# Reading a nanobody interface on a MazF-like toxin

Our target is a PemK-like, MazF-like toxin from a type II toxin-antitoxin system of Alphaproteobacteria. The site we are looking at spans one face of a helix and the neighbouring strands, mixing hydrophobic side chains with polar and charged ones.

Here is the target: MTKPKIGDIWRYPYLWKREADAGEEGGRKPRPTALSAVVPVSAKSTLLYLLPITGTEPTKDQNALEIPATEIRRAGLSEYKRLWIIFDEYNRDELEASFYFEPNAGIGAFSKAFLKVMSMRFAQAIREQRASLVNRQD

And here is the starting binder, a nanobody of 118 residues: ELQLVESGGGLVQAGGSLTVSCAASGFTFSVNESHWSRQAPGKERELVATIIGGAFIEYADTVKGRFTISRDNAKNTLYLQMNSLKPEDTAMYYCARFRLLPPFKTYWGQGTQVTVSG

Predicted complex (target, then binder):
Amino acid sequence: MTKPKIGDIWRYPYLWKREADAGEEGGRKPRPTALSAVVPVSAKSTLLYLLPITGTEPTKDQNALEIPATEIRRAGLSEYKRLWIIFDEYNRDELEASFYFEPNAGIGAFSKAFLKVMSMRFAQAIREQRASLVNRQD
Amino acid sequence: ELQLVESGGGLVQAGGSLTVSCAASGFTFSVNESHWSRQAPGKERELVATIIGGAFIEYADTVKGRFTISRDNAKNTLYLQMNSLKPEDTAMYYCARFRLLPPFKTYWGQGTQVTVSG
Repeated sequence: MTKPKIGDIWRYPYLWKREADAGEEGGRKPRPTALSAVVPVSAKSTLLYLLPITGTEPTKDQNALEIPATEIRRAGLSEYKRLWIIFDEYNRDELEASFYFEPNAGIGAFSKAFLKVMSMRFAQAIREQRASLVNRQD
Repeated sequence: ELQLVESGGGLVQAGGSLTVSCAASGFTFSVNESHWSRQAPGKERELVATIIGGAFIEYADTVKGRFTISRDNAKNTLYLQMNSLKPEDTAMYYCARFRLLPPFKTYWGQGTQVTVSG
């Protein structure tokens, strides 16, 4: 079994903030999702922080980063032509108790260089208090 | 190298209050995720409170309404104010900080003991 790591791409039923605000719980279909943080609280409790990846071109108002074509191929996402990471929101889940995180749903990973870029953008969104959290724990 | 040192633990009677602190020393960084966790004898470590970017705060149900997490960025210190303490709150309290910029690292303190009698 592969343990999830920062920079990994997993198929995950990401729940958008607008969907959560509308009372939805399960999210839509599983989609590629970037794992931006993994925090071990104990031997049996690990928190996951997940950024949404979309094939829909973002609006001017969205805080987004286009994933380079080389990174798309490297991460095992070649079925997609263009992808963006959205930094306006993220999901938080607990690995061991999750109804949503599937242990065999790993797709691939970004390069170290791109992980650094993604992480700096995520950190900036946190610093500026512009990233909304959706907690997938009940 | 970042080091986290908890302090402020001690013996307190049930119904009392206590503040524990977690001071960061060495290289410091402003963008982090911070936690308070606790571990009672013979039990697994459990998450107590989380603060992310100053905008998100969450508590375990067992402490909600009684505990308050906060931070002072100028002093690089994380706090946990504990009110209405119960014997069940007796535990070693640990702070943690996760760096949100490369290199990605999780830092844990060595803990401070809180003992609630009565």

Everything we say about structures and binding comes from computational prediction, with nothing measured. Residues are numbered sequentially along each chain, without an antibody scheme. Each candidate makes one substitution in the best binder so far, which we call the incumbent.

## CDR3 and the edge of CDR1

We begin with F104P. In the binder's CDR3, F104 rests against the target's I6, L115 and S119. Next to the incumbent, this variant is predicted to bind far worse. It cannot be placed reliably on the target, so we have no new contacts to read, but proline probably both empties the ring's space and constrains the loop.

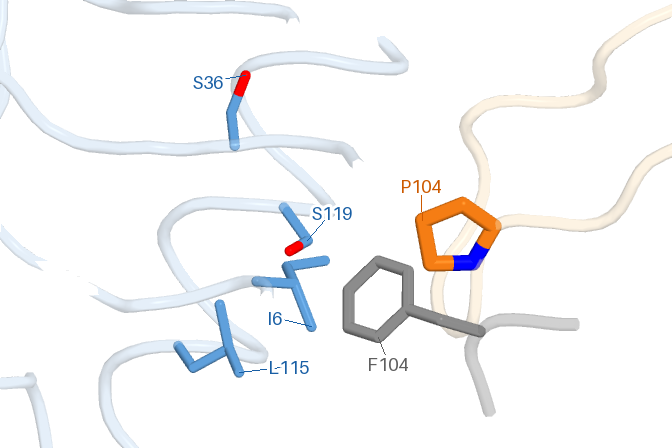
F104P beside target I6, S36, L115 and S119, with the old side chain gray, the new one orange and target residues blue. In every panel, a dashed line is a polar contact in that particular model; the text counts only contacts that most of the models share.

Now take H35D, in CDR1, where the histidine only grazes target V39. This candidate's affinity is estimated to be much lower than the incumbent's. Its placement is uncertain, and so slight a contact hardly explains the loss; perhaps a negative charge is costly beside a hydrophobic surface.

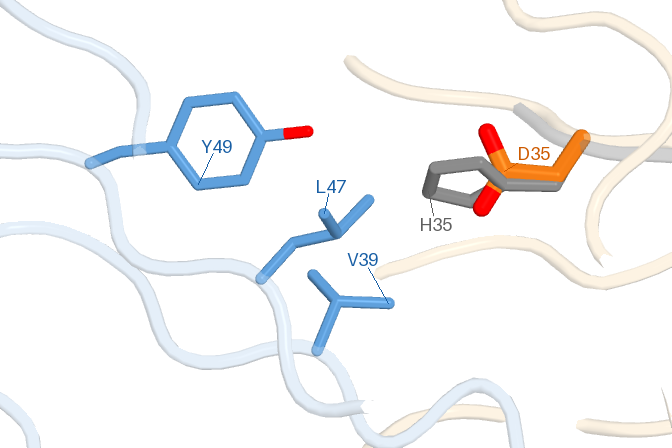
H35D laid onto the incumbent's pose, near target V39, L47 and Y49.

F104N puts a small amide in place of the ring that meets target I6, L115 and S119. The substitution reduces predicted affinity, and no dependable binding geometry emerges. Since asparagine and proline both fall short, the missing hydrophobic bulk is a likely common cause.

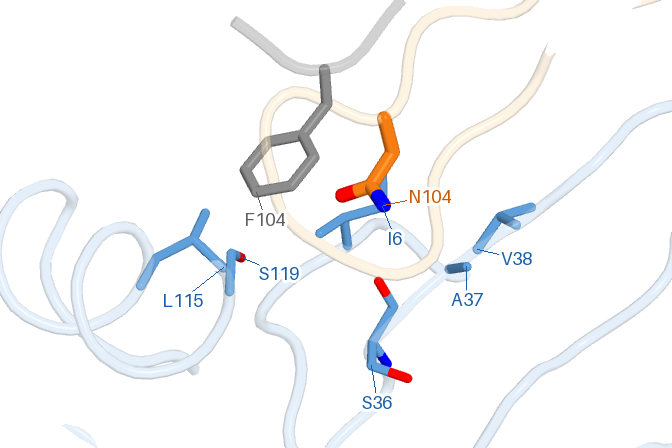
F104N laid onto the incumbent's pose, with target I6, L115 and S119 among its neighbours.

What about T106L? This CDR3 threonine brushes target V38 and P40. The variant is expected to bind about as well as the incumbent. Leucine reaches target V41 and the pose shifts: binder E33 and I52 gain contact with target R92, and I52 also with L133. Meanwhile binder V31, I52 and A55 lose target R127, I126 and Q129, respectively. The gains and losses may cancel, and we keep the starting design.

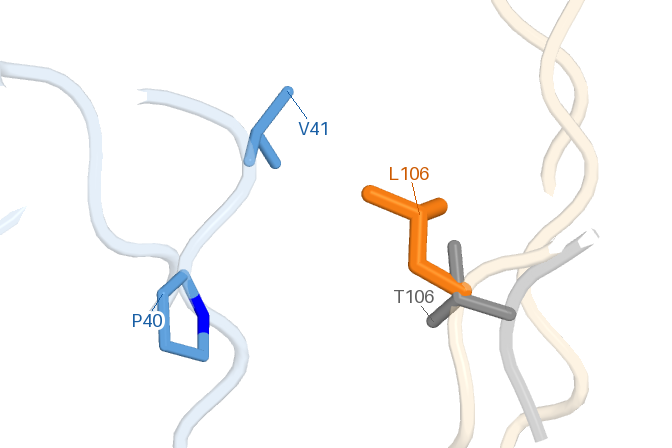
T106L near target P40 and V41, with the old binder laid onto the new pose.

## Along the helix and the neighbouring strands

With P102I we change a CDR3 proline that lies against K116 and S119 of the target helix. Estimated affinity is far below the incumbent's. The modelled complex is too uncertain to interpret, though proline's rigid ring may help hold the loop in shape.

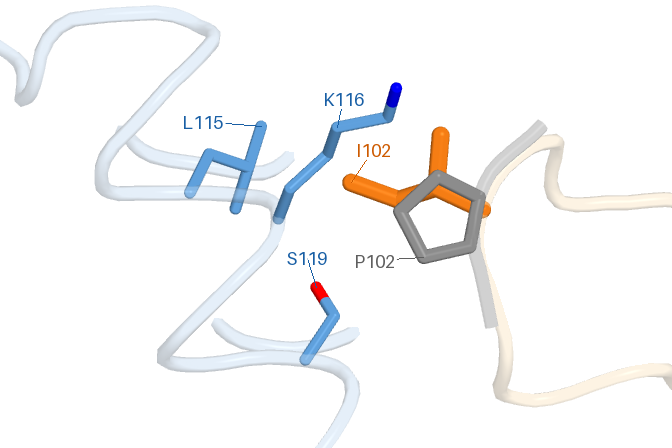
P102I beside target L115, K116 and S119.

F98V shortens a CDR3 side chain that covers A37 and V39 on a target strand. This lowers computed affinity and leaves the binder's position unresolved. Valine is still hydrophobic, but presumably lacks the reach to cover those small side chains.

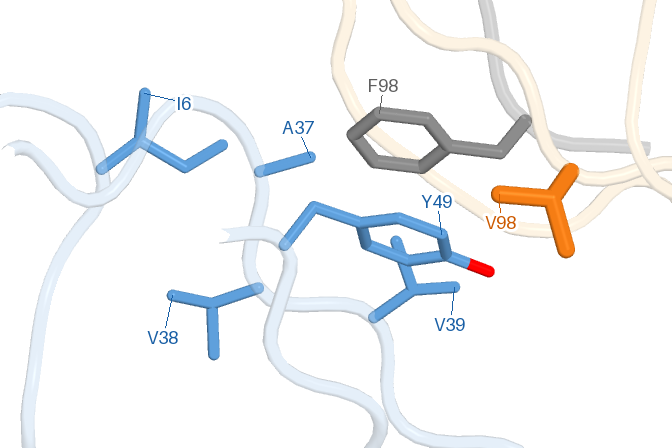
F98V among target I6, A37, V38, V39 and Y49.

Over in CDR2, G53F replaces a glycine that skims target I126 and Q129. Compared with the incumbent, the variant is modelled as a much weaker binder, with no clear seat on the target. There may be no room for a ring here.

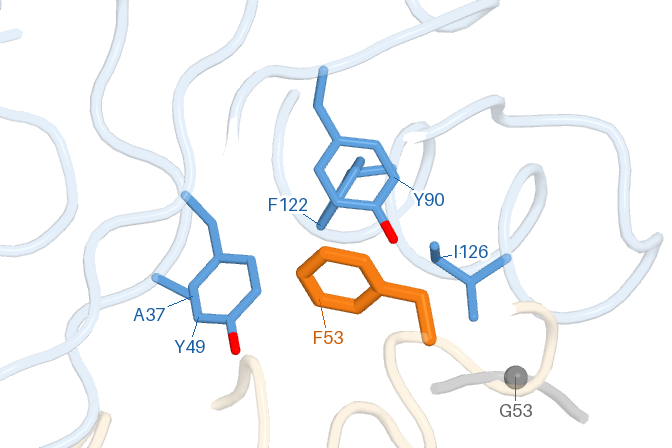
G53F laid onto the incumbent's pose, near target Y49, Y90, F122 and I126.

P102T offers a hydroxyl group where proline meets target K116 and S119. Its predicted affinity is far lower than the incumbent's. We get no trustworthy pose, and the chance of a hydrogen bond apparently does not make up for losing the ring.

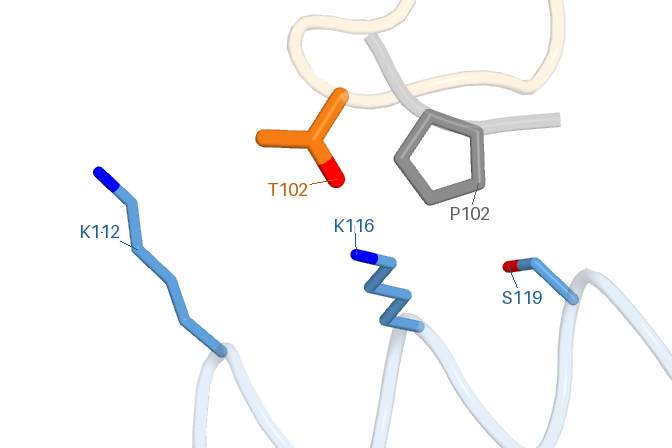
P102T laid onto the incumbent's pose, beside target K112, K116 and S119.

P102E brings a negative charge to that same contact, next to the target's positive K116. The substitution is predicted to weaken binding. You might imagine a salt bridge, but there is no reliable geometry to support one, and the loop may again miss its proline.

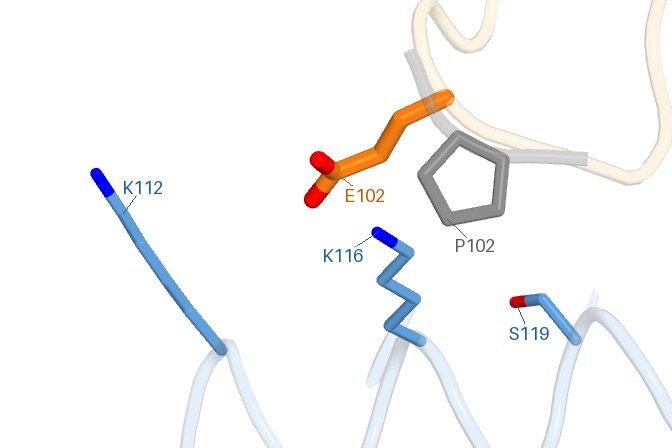
P102E near target K112, K116 and S119.

P102D puts a shorter acid where the proline touches target K116 and S119. Next to the incumbent, it is expected to bind far worse. Its placement is also doubtful, so contacts cannot tell us why aspartate fares worse than glutamate.

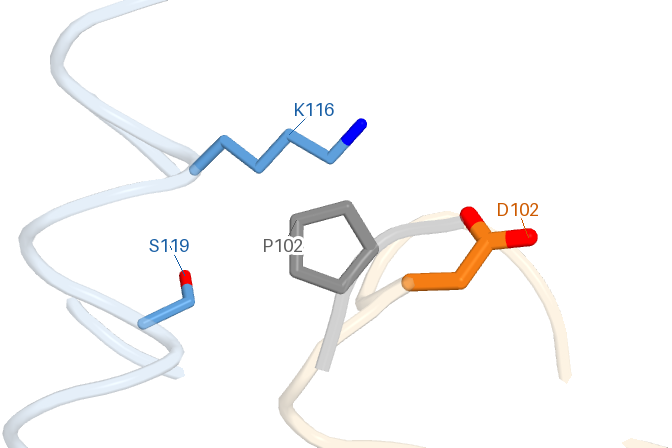
P102D beside target K116 and S119.

Back at the glycine that lightly touches target I126 and Q129, G53I adds a branched hydrophobic side chain. Affinity is estimated to be far below the incumbent's, and the binder finds no settled orientation. As with phenylalanine, crowding is a plausible cause.

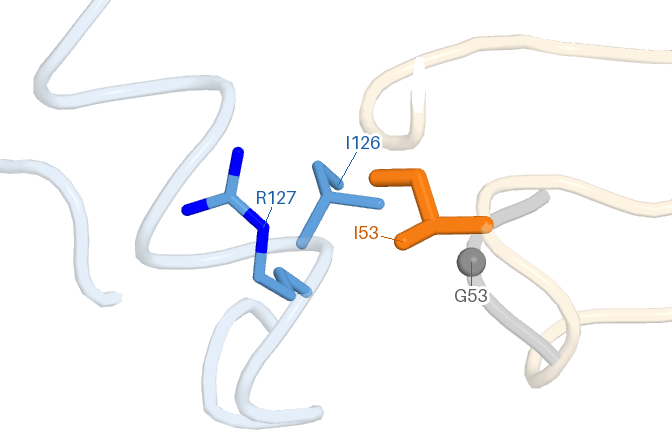
G53I laid onto the incumbent's pose, near target I126 and R127.

E33K reverses a charge in CDR1, where glutamate lies against target Y49 and hydrogen bonds to it. The substitution sharply reduces predicted affinity. We cannot locate the lysine with confidence, but it cannot accept that hydrogen bond, and its charge may sit poorly near target V39 and L47.

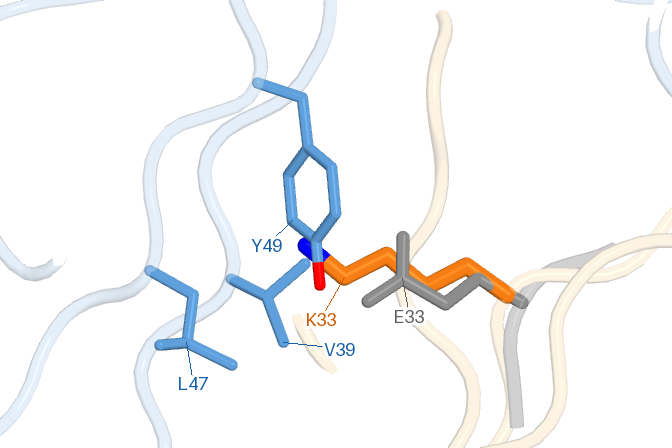
E33K laid onto the incumbent's pose, beside target V39, L47 and Y49.

Now consider L101R, at a CDR3 leucine that leans on M120 and A123 of the target helix. This variant is computed to bind much worse than the incumbent, and its complex is poorly defined. A long, charged side chain probably suits that nonpolar patch badly.

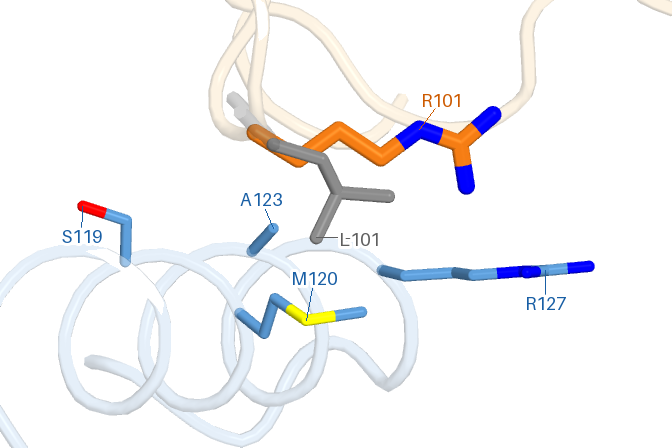
L101R near target S119, M120, A123 and R127.

P102V gives us a hydrophobic residue of roughly proline's size at the contact with target K116 and S119. Its estimated affinity is far lower than the incumbent's, again without a dependable pose. Hydrophobic, polar and acidic replacements all lose here, which suggests that proline's backbone constraint is what matters.

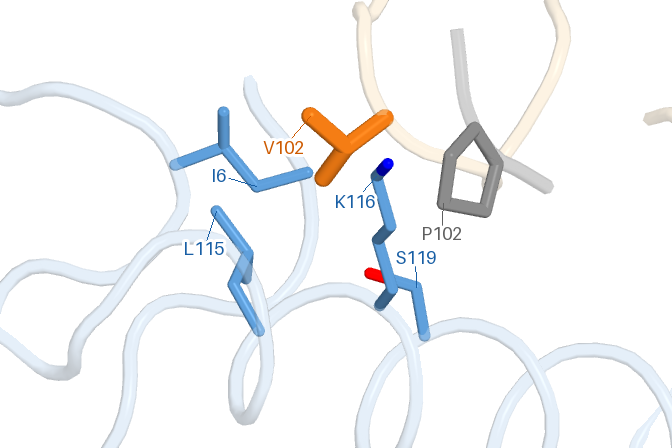
P102V beside target I6, L115, K116 and S119.

G53A adds just a methyl group where glycine skims target I126 and Q129. The substitution lowers predicted affinity, though less than the larger ones do. The placement remains uncertain, but the trend fits a tight space, or a turn that needs glycine's backbone freedom. Our incumbent is still the starting design.

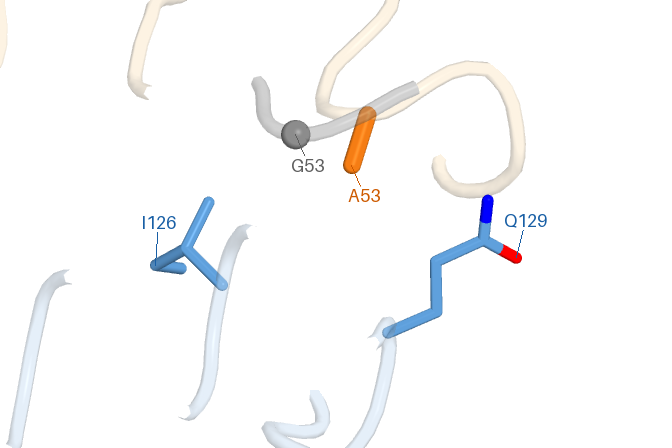
G53A near target I126 and Q129.

## Across the strand surface

F56R changes a CDR2 phenylalanine that rests on target L133. Next to the incumbent, the variant is predicted to bind far better. Arginine makes only glancing contact with target Y90, A131 and L133, which does not explain so large a gain. Possibly a flexible, polar side chain suits this spot better than an aromatic ring. This candidate becomes the incumbent.

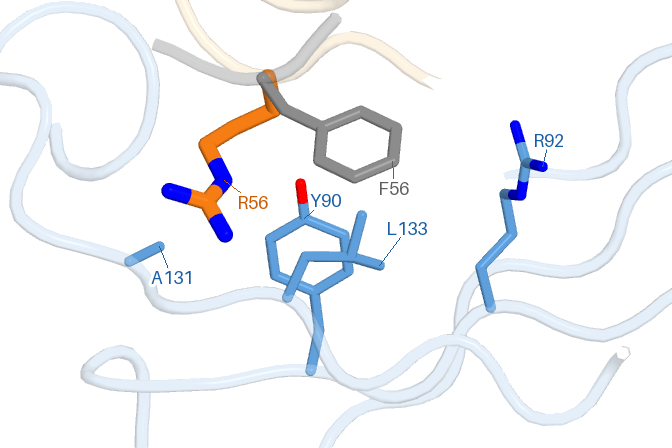
F56R among target Y90, R92, A131 and L133.

On that background comes E33I. Although binder E33 bonds to target Y49 in the starting design, it has no consistent target contact in the incumbent. The variant's affinity is estimated to be higher. Isoleucine settles against target Y49, suggesting that this position prefers a hydrophobic side chain to either glutamate or lysine. Elsewhere, binder I52 meets target Y90, framework E44 forms a salt bridge with target K44, and binder E58 comes close to the like-charged target D138. We carry E33I forward with F56R.

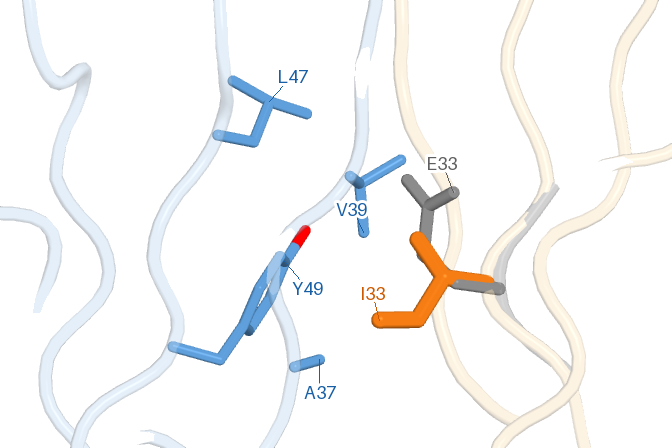
E33I beside target A37, V39, L47 and Y49.

T106Q lengthens the CDR3 residue that now just brushes target P40. The substitution enhances predicted affinity. Glutamine hydrogen bonds to the backbone of P40, a likely reason for the gain, since threonine is shorter and leucine's side chain cannot make such a bond. Binder E44 loses its salt bridge, while binder E58 no longer sits close to target D138, which may also help. We keep this substitution too.

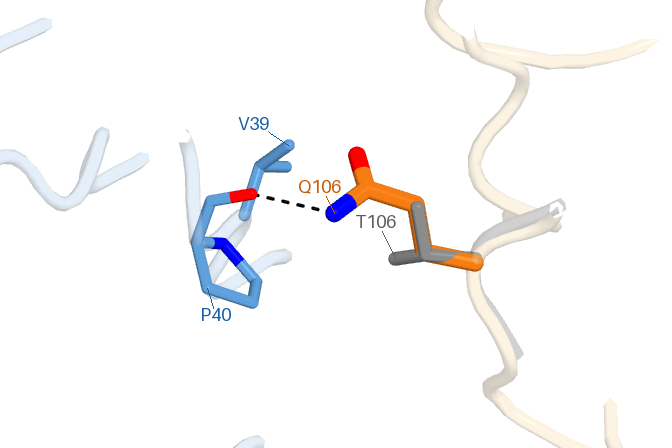
T106Q near target V39 and P40.

## The interface as a whole

The best design in this series combines F56R, E33I and T106Q, and is predicted to bind far better than the start. Its interface is modelled with confidence, and binder R56 now hydrogen bonds to the backbone of target A131.

Here is its sequence: ELQLVESGGGLVQAGGSLTVSCAASGFTFSVNISHWSRQAPGKERELVATIIGGARIEYADTVKGRFTISRDNAKNTLYLQMNSLKPEDTAMYYCARFRLLPPFKQYWGQGTQVTVSG

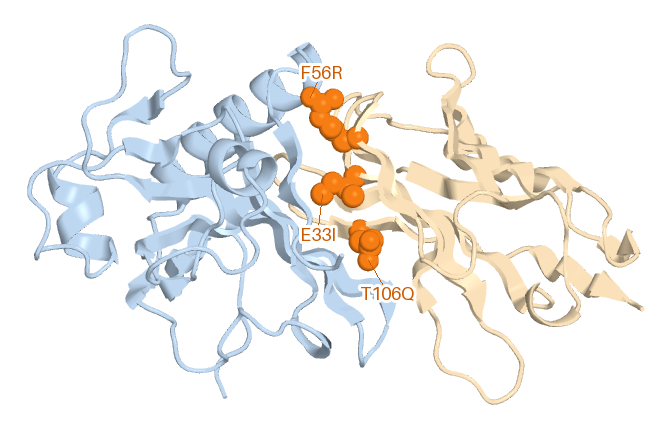
The whole final complex, with the target pale blue, the binder pale orange and the side chains changed by E33I, F56R and T106Q as orange spheres.

So what does this target want? The predictions favor a broad hydrophobic contact led by CDR3: aromatic F98 over target A37 to V39, aromatic F104 against target I6, L115 and S119, and L100, L101 and a rigid P102 along the helix. They also favor a hydrophobic residue at binder position 33, joining I52 against target Y49. Binder V31 on the helix, and framework L47 and W108 on target V41, extend that surface, though no candidate tests them.

Around it, the predictions favor long polar side chains that can reach the target's backbone, namely arginine at 56 and glutamine at 106. These accompany hydrogen bonds from binder T50 to target R92 and from binder E58 to target N135. What they argue against in the binder is shrinking the aromatics at 98 and 104, replacing P102, enlarging G53, or putting charge at 33, 35 or 101, beside the target's hydrophobic surface.